Reshaping a small helical binder for a cyanobacterial diphosphokinase

How does a small protein grip a surface where greasy leucines and prolines lie among charged side chains and exposed loop backbone? Covering a nonpolar group sheds water favorably, but covering a polar one has a cost unless it finds a new partner. That was the problem posed by this site on 2-amino-4-hydroxy-6-hydroxymethyldihydropteridine diphosphokinase from Cyanophyceae.

The target sequence was: MVECTDLSISPSDPPLVAIALGSNLGEPLRQLRSAVQELAQTPGIRVLACSPWYRTAPLGPPQPDYWNGCLIARVQLSPWALLQRLQAIEVQFGRQRQAHWGPRTLDLDLLLYGDRVMTTAELTLPHPRLAERPFVLVPLAAISPHWRHPLLGETIQTLRERVGDAGIIAVLSDDAGETTFATAADRPLPEPRESPESGGTPLGSGAVAAPNQLPRILDLSSHR

The starting binder, 64 residues in three helices, was: GDEEKLELLRQRMNYILAVVKEDPGGFDGVMPLVRRQMERKGFSEEQIEAFRDEARRRARELQQ

Structure prediction before any mutation:
């Protein structure tokens, strides 16, 4: 039976959600990339943006470093149905042979679902750990710094600045591979290019708009 | 009106308790943020203090 997704879309945009991803067992980056693909291939989920992957120090007992990231998607699933789908994906990855020290090869957490505030036995929105964890806030701020926490009223960027970046060790970039996070954070913004002979950039004036270019992040908090 | 404020208080209470359930020390980190939001929503200092006291009481019950 063919699904009529176009006809099921309401006049308003589908809800915007933020999902945290983490893995510290097996091959974390491969598992995380596969999880993004599984989400993107799920009917009713349209992935809009993925953060870089960050290597982060684990909390609690000694264990391997995590790789963490966040993604933003539009969904046609209810919060509960989305949670069930995330849990099903986790089981799919965690039901792999656990010869490598346990079932938690993949963590998927629903962080935000539009402006919804709810707490049930199985689901709390916004996620209760969202506002306190650098390994969530740093990746999320990289792709949605302006999204306002619907209960606390602070933007993701403000929350990220408040908690700092303790435990963030490295970041993957498309060009450079893994880069130590402190080094990346100290790197100056790209200078305007100057070329004495080219149809050069009117570099000073172009640079005036540079703040609007910093993240390629969709500002999705403005969507209702 | 009054029903809207009561729902807001209930949602914030449930959220604080969810934070504390995950981390018993999380009350001190989350409550100032909730207070700031309540101030922006026009709650009086008396209302905010009463809410904080009740939230702390319930948080301690979770630790039993």
């Amino acid at each position: 039976m063919v699904e009529c997704t176009d006809l099921s879309i309401s006049p308003s945009d589908p809800p915007l959600v933020a999902i945290a991803l983490g893995s510290n067992l097996g091959e974390p980056l491969r598992q995380l990339r596969s999880a993004v693909q599984e989400l993107a291939q799920t009917p009713g989920i349209r992935v809009l943006a993925c953060s870089p992957w960050y290597r982060t120090a684990p909390l609690g007992p000694p264990q391997p470093d995590y790789w963490n990231g966040c993604l933003i998607a539009r969904v046609q699933l209810s919060p509960w149905a989305l949670l069930q789908r995330l849990q099903a994906i986790e089981v799919q990855f965690g039901r792999q042979r656990q010869a490598h020290w346990g079932p938690r090869t993949l963590d998927l957490d629903l962080l935000l679902y539009g402006d919804r505030v709810m707490t049930t036995a199985e689901l709390t929105l916004p996620h209760p750990r969202l506002a306190e964890r650098p390994f969530v806030l740093v990746p999320l701020a990289a792709i949605s710094p302006h999204w306002r926490h619907p209960l606390l009223g602070e933007t993701i960027q403000t929350l990220r600045e408040r908690v700092g970046d303790a435990g963030i060790i490295a970041v993957l970039s498309d060009d450079a591979g893994e880069t130590t996070f402190a080094t990346a954070a100290d790197r100056p913004l790209p200078e305007p290019r100057e070329s004495p002979e080219s149809g050069g950039t009117p570099l000073g004036s172009g640079a005036v708009a540079a703040p609007n270019q910093l993240p390629r992040i969709l500002d999705l908090s403005s969507h209702r | 009106g009054d029903e809207e404020k009561l729902e807001l208080l209930r949602q914030r209470m449930n959220y604080i308790l969810a934070v504390v359930k995950e981390d018993p020390g999380g009350f001190d980190g989350v409550m100032p943020l909730v207070r700031r939001q309540m101030e922006r929503k026009g709650f009086s200092e008396e209302q905010i203090e009463a809410f904080r006291d009740e939230a702390r009481r319930r948080a301690r019950e979770l630790q039993q």

Every structure here was computed, and every verdict on binding came from a predicted interface, with nothing measured. A script made each candidate by swapping residues in the best design so far, which I'll call the parent. Residues I name up to position 64 are the binder's, and those above 100 are the target's.

We begin with N14Y+R40I. Asn14, on helix 1, only grazed the target's Thr119, while Arg40, on helix 2, hydrogen-bonded to the Leu152 backbone and formed a salt bridge with Glu154. All told, this variant was predicted to bind more weakly, and the parent stayed. It could not be placed reliably on the target. Losing arginine's polar links was a plausible cause, though the swaps were not separated.

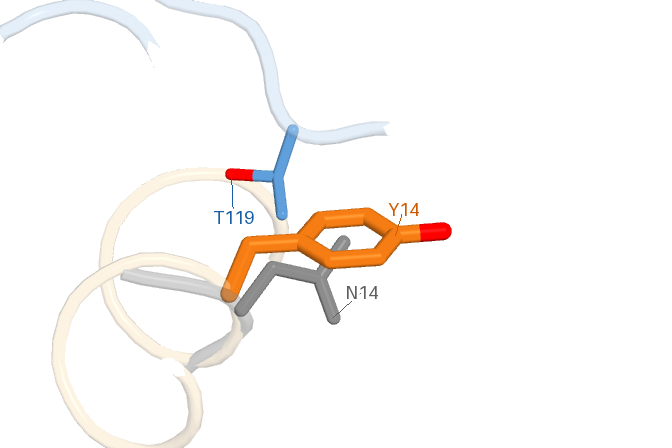
N14Y is laid onto the parent's pose near Thr119, with the old side chain gray, the new one orange and target residues blue. These views use one predicted model apiece and draw its polar contacts as dashes; the text goes by what most predictions agree on, which may be fewer bonds.

In E22A+R52E, Glu22 on helix 1 had rested against the target's Pro128 and Arg129, while Arg52 on helix 3 had no lasting partner. It seemed from the prediction that this variant bound more strongly, and it became the parent. The binder shifted, with Ala22 keeping Pro128 and bonding through its backbone to Arg129, while Arg40 lost its bond to Leu152. Perhaps a small side chain suited the approach to this loop, but R52E may have contributed.

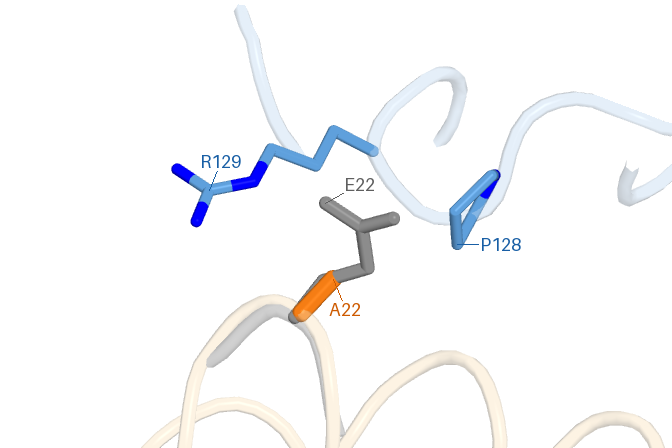
E22A is shown by the target's Pro128 and Arg129, with the old binder laid onto the new pose.

A22M+L33I changed that alanine along with Leu33, which lay on helix 2 against the target's Leu152, Leu159 and Arg162. The computed verdict was that the pair seemed to hurt binding badly, so it was dropped. No trustworthy pose emerged. Methionine may have crowded the loop, or isoleucine's branching may have fitted poorly.

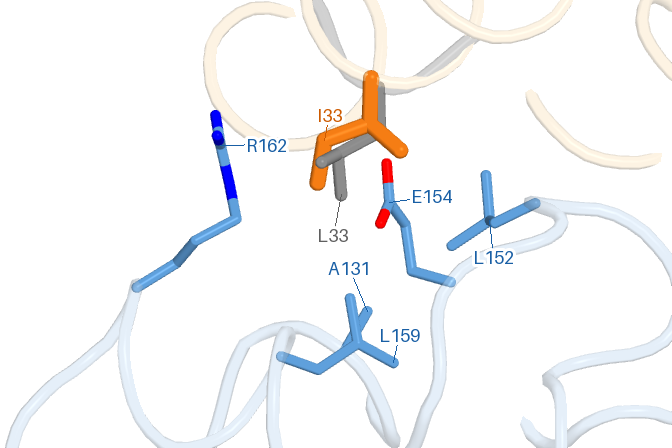
L33I is laid onto the parent's pose near the target's Leu152, Leu159 and Arg162.

D53A replaced a helix 3 aspartate with no regular hold on the target. On this binder, the swap left predicted binding about the same and was not kept. As the pose moved, Asp23 met Arg129, while Leu33 left Leu159 and Gln37 lost a bond to the Leu151 backbone. Ala53 itself found no partner.

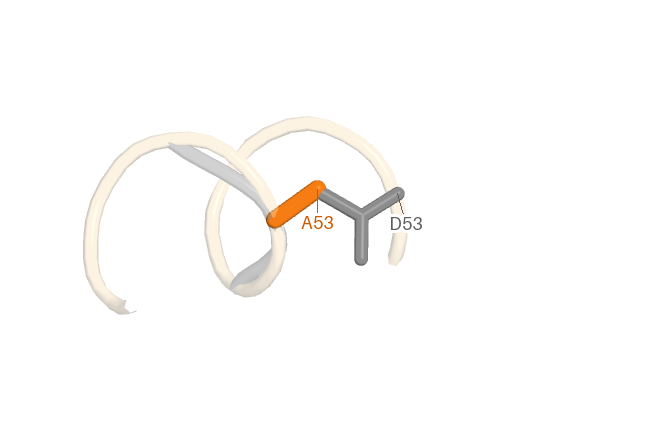
D53A is shown with the old binder laid onto the new pose.

R58P altered a helix 3 arginine that just brushed the target's Ser221. All told, the variant was expected to bind far more weakly, and it was discarded. Its placement was uncertain. Proline lacks the amide hydrogen that a helix uses, so it may have disrupted the fold.

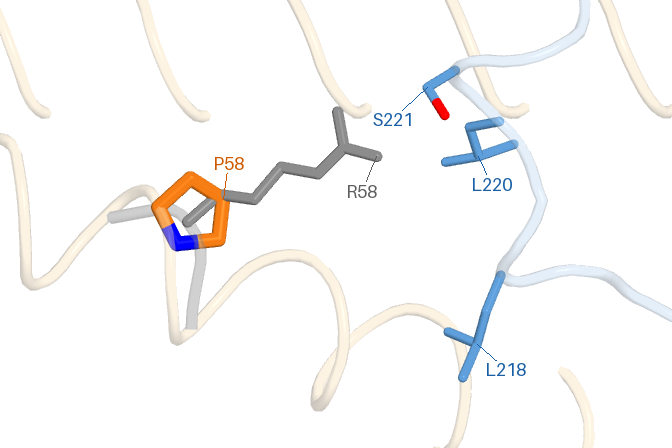
R58P is laid onto the parent's pose near the target's Leu218, Leu220 and Ser221.

R12L replaced a helix 1 arginine that leaned on the target's Leu151 and hydrogen-bonded to its backbone. In the model, this variant seemed to bind far more strongly than the parent, and it took over. Leu12 still lay against Leu151, and in the adjusted pose Tyr15 reached Leu152 while Arg40 regained its backbone bond there. Pairing leucine with leucine probably buried nonpolar surface without the cost of confining a flexible, charged side chain.

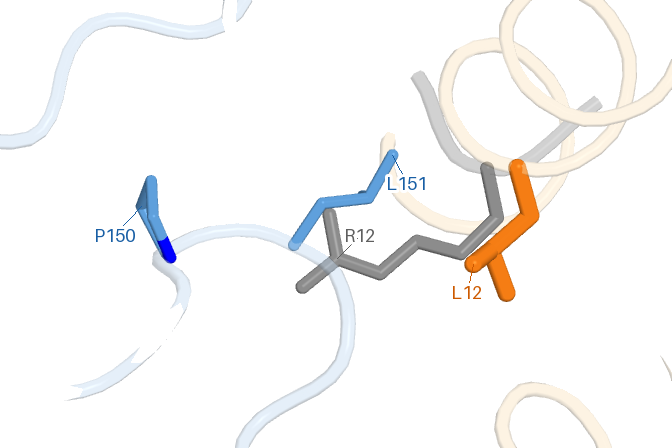
R12L is shown beside the target's Pro150 and Leu151.

R58Q returned to Arg58, which now had no steady partner. By prediction, the swap seemed not to matter, and it was left behind. Gln58 was equally unengaged, although Leu6, Leu9 and Ser44 gained contacts near the target's C-terminus. Tolerance of glutamine suggested that the earlier trouble lay with proline itself.

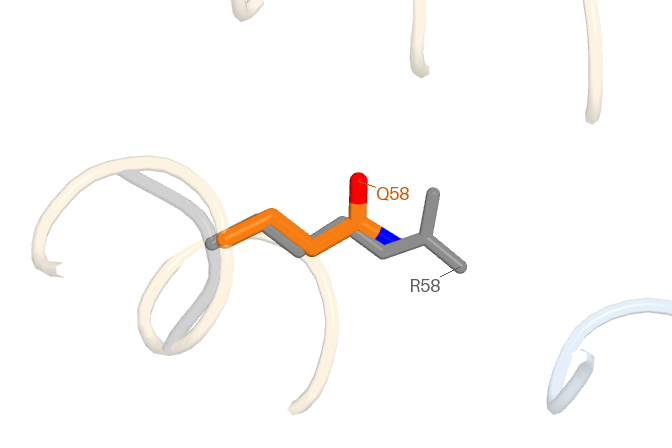
R58Q is shown with the old binder laid onto the new pose.

L8M+Q11L+A18Y+A22V ran along helix 1. Leu8 had skimmed the target's Leu151, Gln11 touched Val117 and Leu151, Ala18 sat on Thr124, and Ala22 met Pro128 and Arg129. As for this combination, it was modelled to bind far more loosely and was rejected. Met8 lost touch, Leu11 kept only Val117, Tyr18 moved to Pro128, and Val22 kept only its packing against Arg129. Tyr15 lost its hydrogen bonds to His127 and His149. Extra bulk at the alanine positions may have levered the helix out of place.

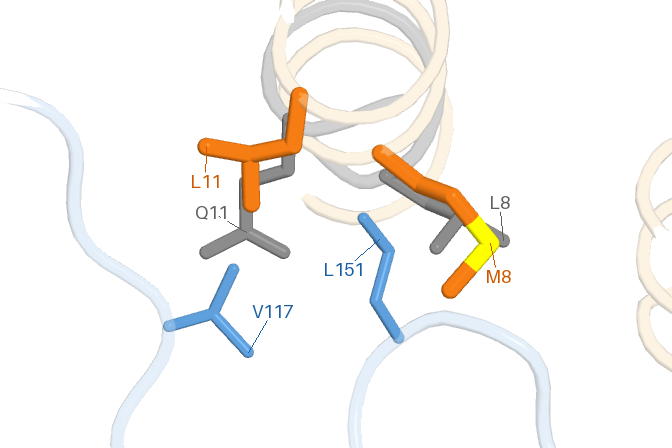
Q11L and L8M are shown with the target's Val117 and Leu151.

D28N+Q63L changed residues on helices 2 and 3, neither in sustained contact with the target. All told, predicted binding was essentially no different, and the parent stood. The new side chains also went without partners, which probably explained it.

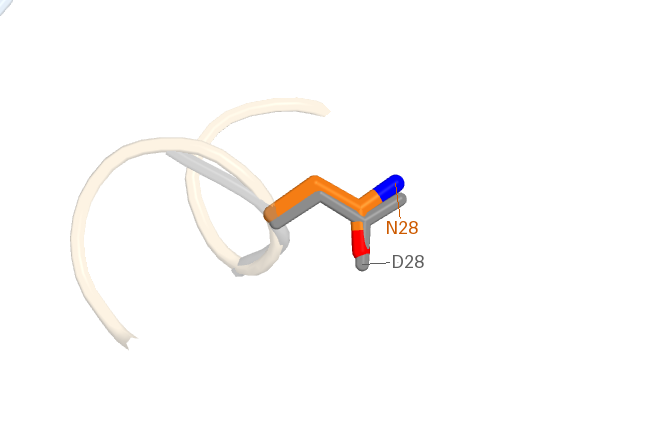
D28N is shown with the old binder laid onto the new pose.

V30I enlarged a helix 2 valine at the fringe of the target's Leu152. The computed variant seemed to bind about as strongly as the parent, which was retained. Ile30 settled against Leu152, but Tyr15 slipped off it, so one contact may simply have replaced another.

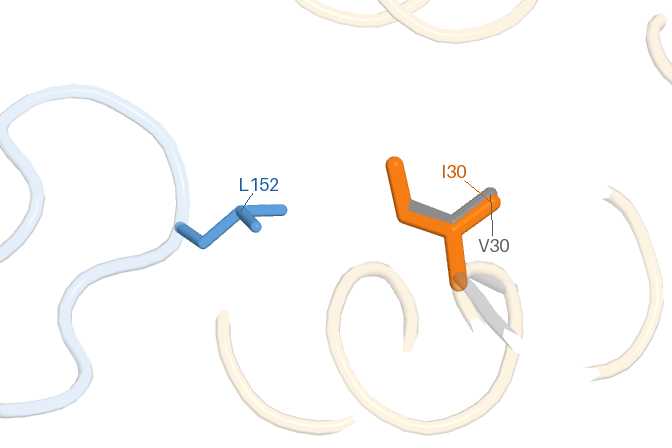
V30I is shown by the target's Leu152, with the old binder laid onto the new pose.

L8F put a ring where Leu8, on helix 1, had lightly touched the target's Leu151. This seemed to make little difference to predicted binding and was not adopted. Phe8 made fuller contact with Leu151 while Tyr15 lost Leu152, possibly another even trade.

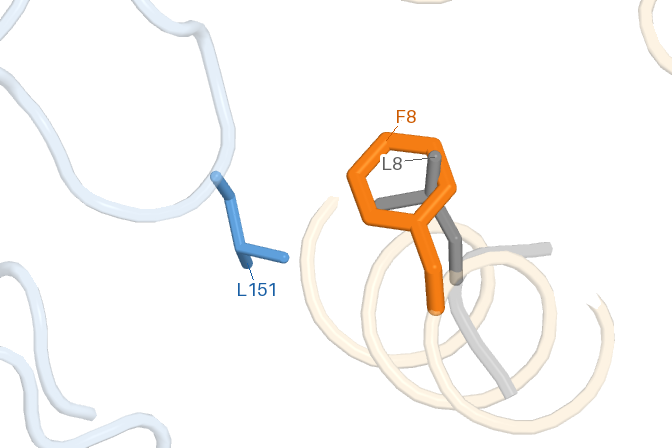
L8F is shown beside the target's Leu151.

E7H replaced a helix 1 glutamate with no persistent target contact. With this swap, the binder was expected to hold on much like the parent, which remained. The pose moved, but His7 stayed unengaged, presumably leaving its chemistry little to act on.

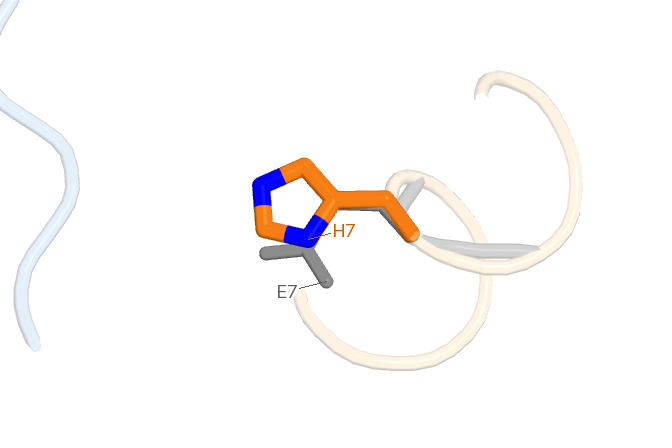
E7H is shown with the old binder laid onto the new pose.

Next came Y15F+L33I+V34L+R36Q. Tyr15 on helix 1 lay among the target's Thr124, Pro126, Pro128, His149, Leu151 and Leu152, hydrogen-bonding to His149 and the His127 backbone. On helix 2, Leu33 covered Leu152, Leu159 and Arg162, Val34 grazed Leu152, and Arg36 paired with Glu154. All told, the variant was predicted to bind more weakly and was set aside. Phe15 lost both hydrogen bonds, along with Thr124 and Pro126, and Gln36 traded the salt bridge for a hydrogen bond to Arg162. Ile33 kept its neighbors and added Glu154, and Leu34 pressed against Leu152. That packing apparently could not repay the lost polar links, though no single swap could be blamed.

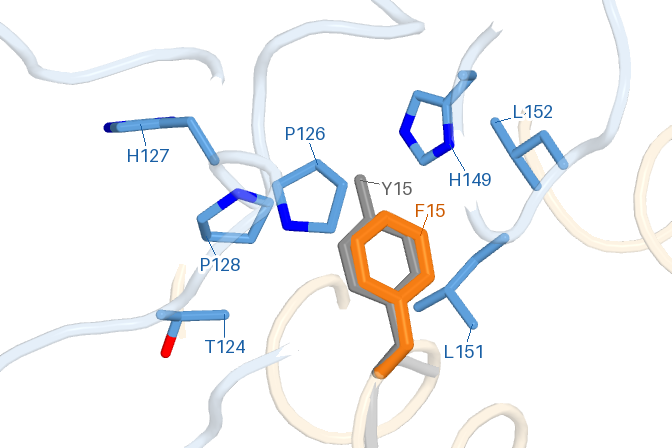
Y15F is shown among the target's Thr124, Pro126, His127, Pro128, His149, Leu151 and Leu152.

In M13L+D23N+V30I+S44T, Met13 on helix 1 and Ser44 in a loop had lacked steady partners. Asp23, in the other loop, sat near the target's like-charged Glu132, and Val30 skirted Leu152. It seemed from the model that this variant bound more strongly, and all four swaps passed into the new parent. Asn23 hydrogen-bonded to Glu132 and touched Arg129, Leu13 met Leu214, Ile30 met Leu152, and Thr44 met Ser222. Leu6 and Leu9 reached Pro215 and Leu214, while Tyr15 left Leu152 and bonded to the Pro126 backbone. Turning repulsion into a hydrogen bond was an attractive explanation, but the added packing could also have mattered. Only V30I had been tried alone, with no clear effect.

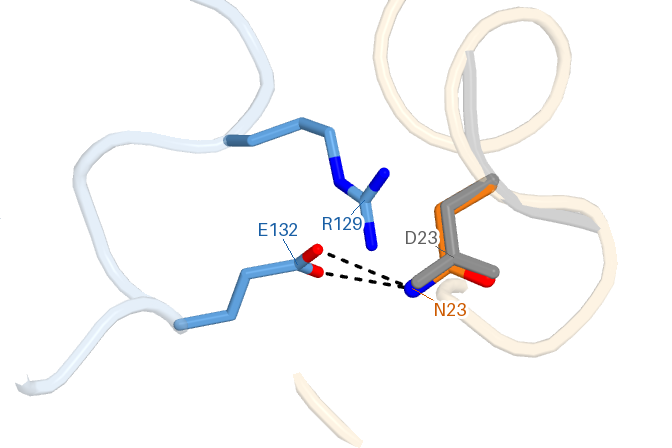
D23N is shown by the target's Arg129 and Glu132, with the old binder laid onto the new pose.

R10L+I30T+L33I+R40Q changed Arg10, on helix 1 against the target's Leu214, and three helix 2 residues around Leu152, including Arg40 with its backbone bond and its bridge to Glu154. The set seemed to hurt predicted binding severely and was dropped. Leu10 added Ala209 and Ile33 kept its partners, but Thr30 and Gln40 disengaged. Asn14 also lost Thr119, and Tyr15 lost Thr124 and its bond to Pro126. A loosened grip around Leu152 and Glu154 was a likely contributor.

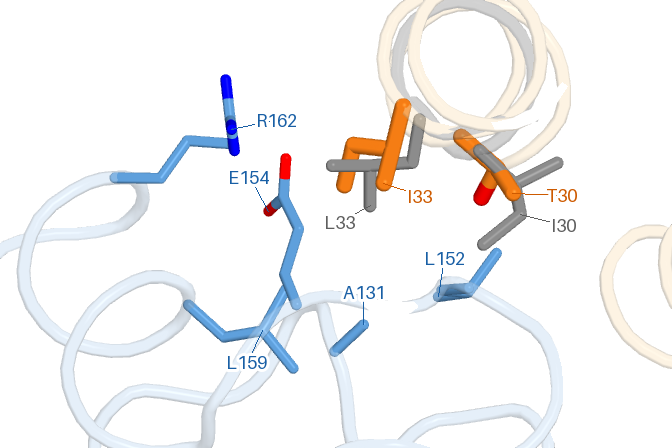
L33I and I30T are shown near the target's Leu152, Glu154, Leu159 and Arg162.

In P32E+E46L, Pro32 on helix 2 had scarcely reached the target's Arg162, and Glu46 on helix 3 rested on Leu220. As for this pair, modelled binding was much like the parent's, so neither was kept. Glu32 formed a salt bridge with Arg162, and Leu46 stayed on Leu220. The bridge may have only repaid the cost of taking water from its charges.

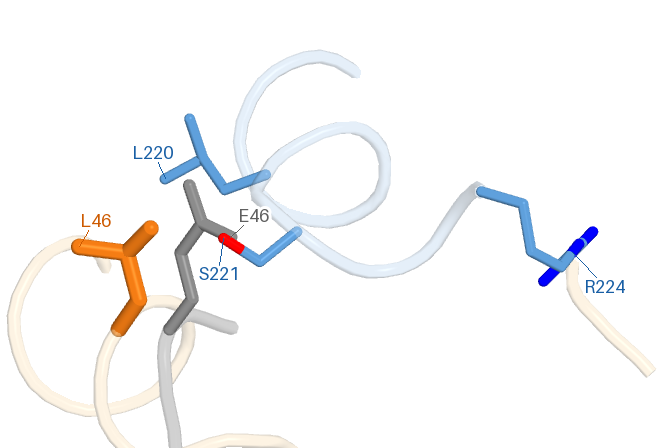
E46L is shown with the target's Leu220, Ser221 and Arg224.

E46I changed that same glutamate on the target's Leu220. All told, the variant was computed to bind about as well, and the parent stayed. Ile46 kept the contact, and Arg58 picked up Pro211. Leu220 apparently accepted the carbon atoms of glutamate, leucine or isoleucine alike.

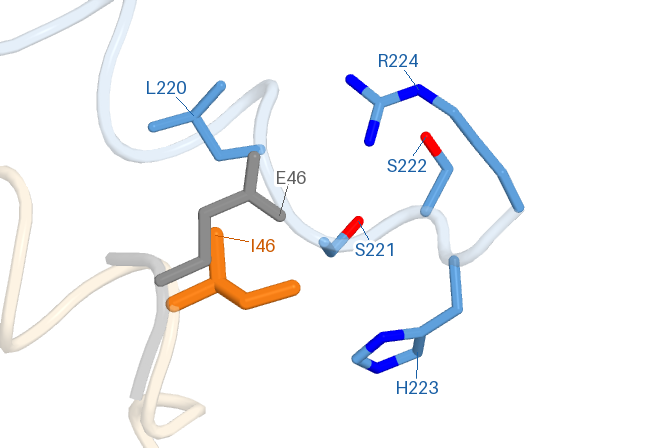
E46I is shown with the target's Leu220 through Arg224.

R58Q came up again in this parent, where Arg58 brushed the target's Val208. In the prediction, it seemed to bind about as strongly as the parent and was not carried forward. Gln58 touched Ala210 and bonded to its backbone, and Leu13 reached Ala209. These added contacts did not explain the unchanged outcome.

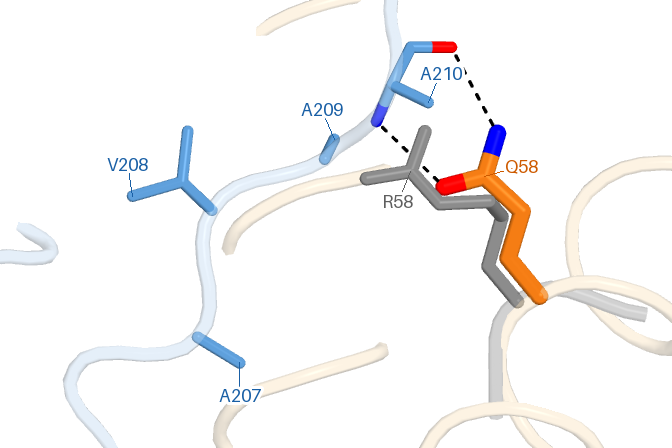
R58Q is shown with the target's Ala207, Val208, Ala209 and Ala210.

The best design overall thus carried R12L+M13L+E22A+D23N+V30I+S44T+R52E. Its interface was modelled with confidence, and it was predicted to bind far more strongly than the start.

Its sequence was: GDEEKLELLRQLLNYILAVVKANPGGFDGIMPLVRRQMERKGFTEEQIEAFEDEARRRARELQQ

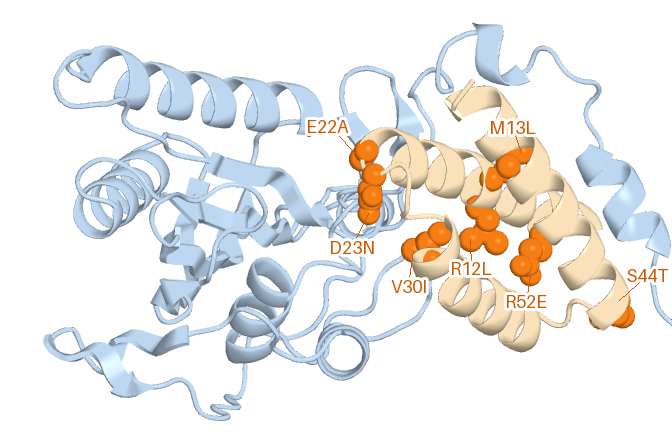
The whole final complex is shown with the target pale blue, the binder pale orange and side chains that differ from the start as orange spheres.

So what did this target want? On helix 1, the predictions favored leucine at position 12 against the target's Leu151, the one gain traced to a single swap. From grouped swaps, and so less certainly, they favored tyrosine at 15, with its ring packed and its hydroxyl available to His149 and the nearby backbone, small alanines at 18 and 22, and a neutral amide at 23 facing Glu132. On helix 2, they favored nonpolar residues at 30 and 33 over Leu152, with arginines at 36 and 40 for Glu154. Leucines at 6, 9 and 13 supplied a further nonpolar patch around the target's Leu214.

Swaps at binder positions 7, 28, 32, 46, 53 and 63 made little computed difference. The predictions argued against proline at 58 in helix 3 and, more tentatively, against bulk at 18 and 22, an acid beside the target's Glu132, and giving up the binder's Tyr15 hydroxyl or its arginines at 36 and 40.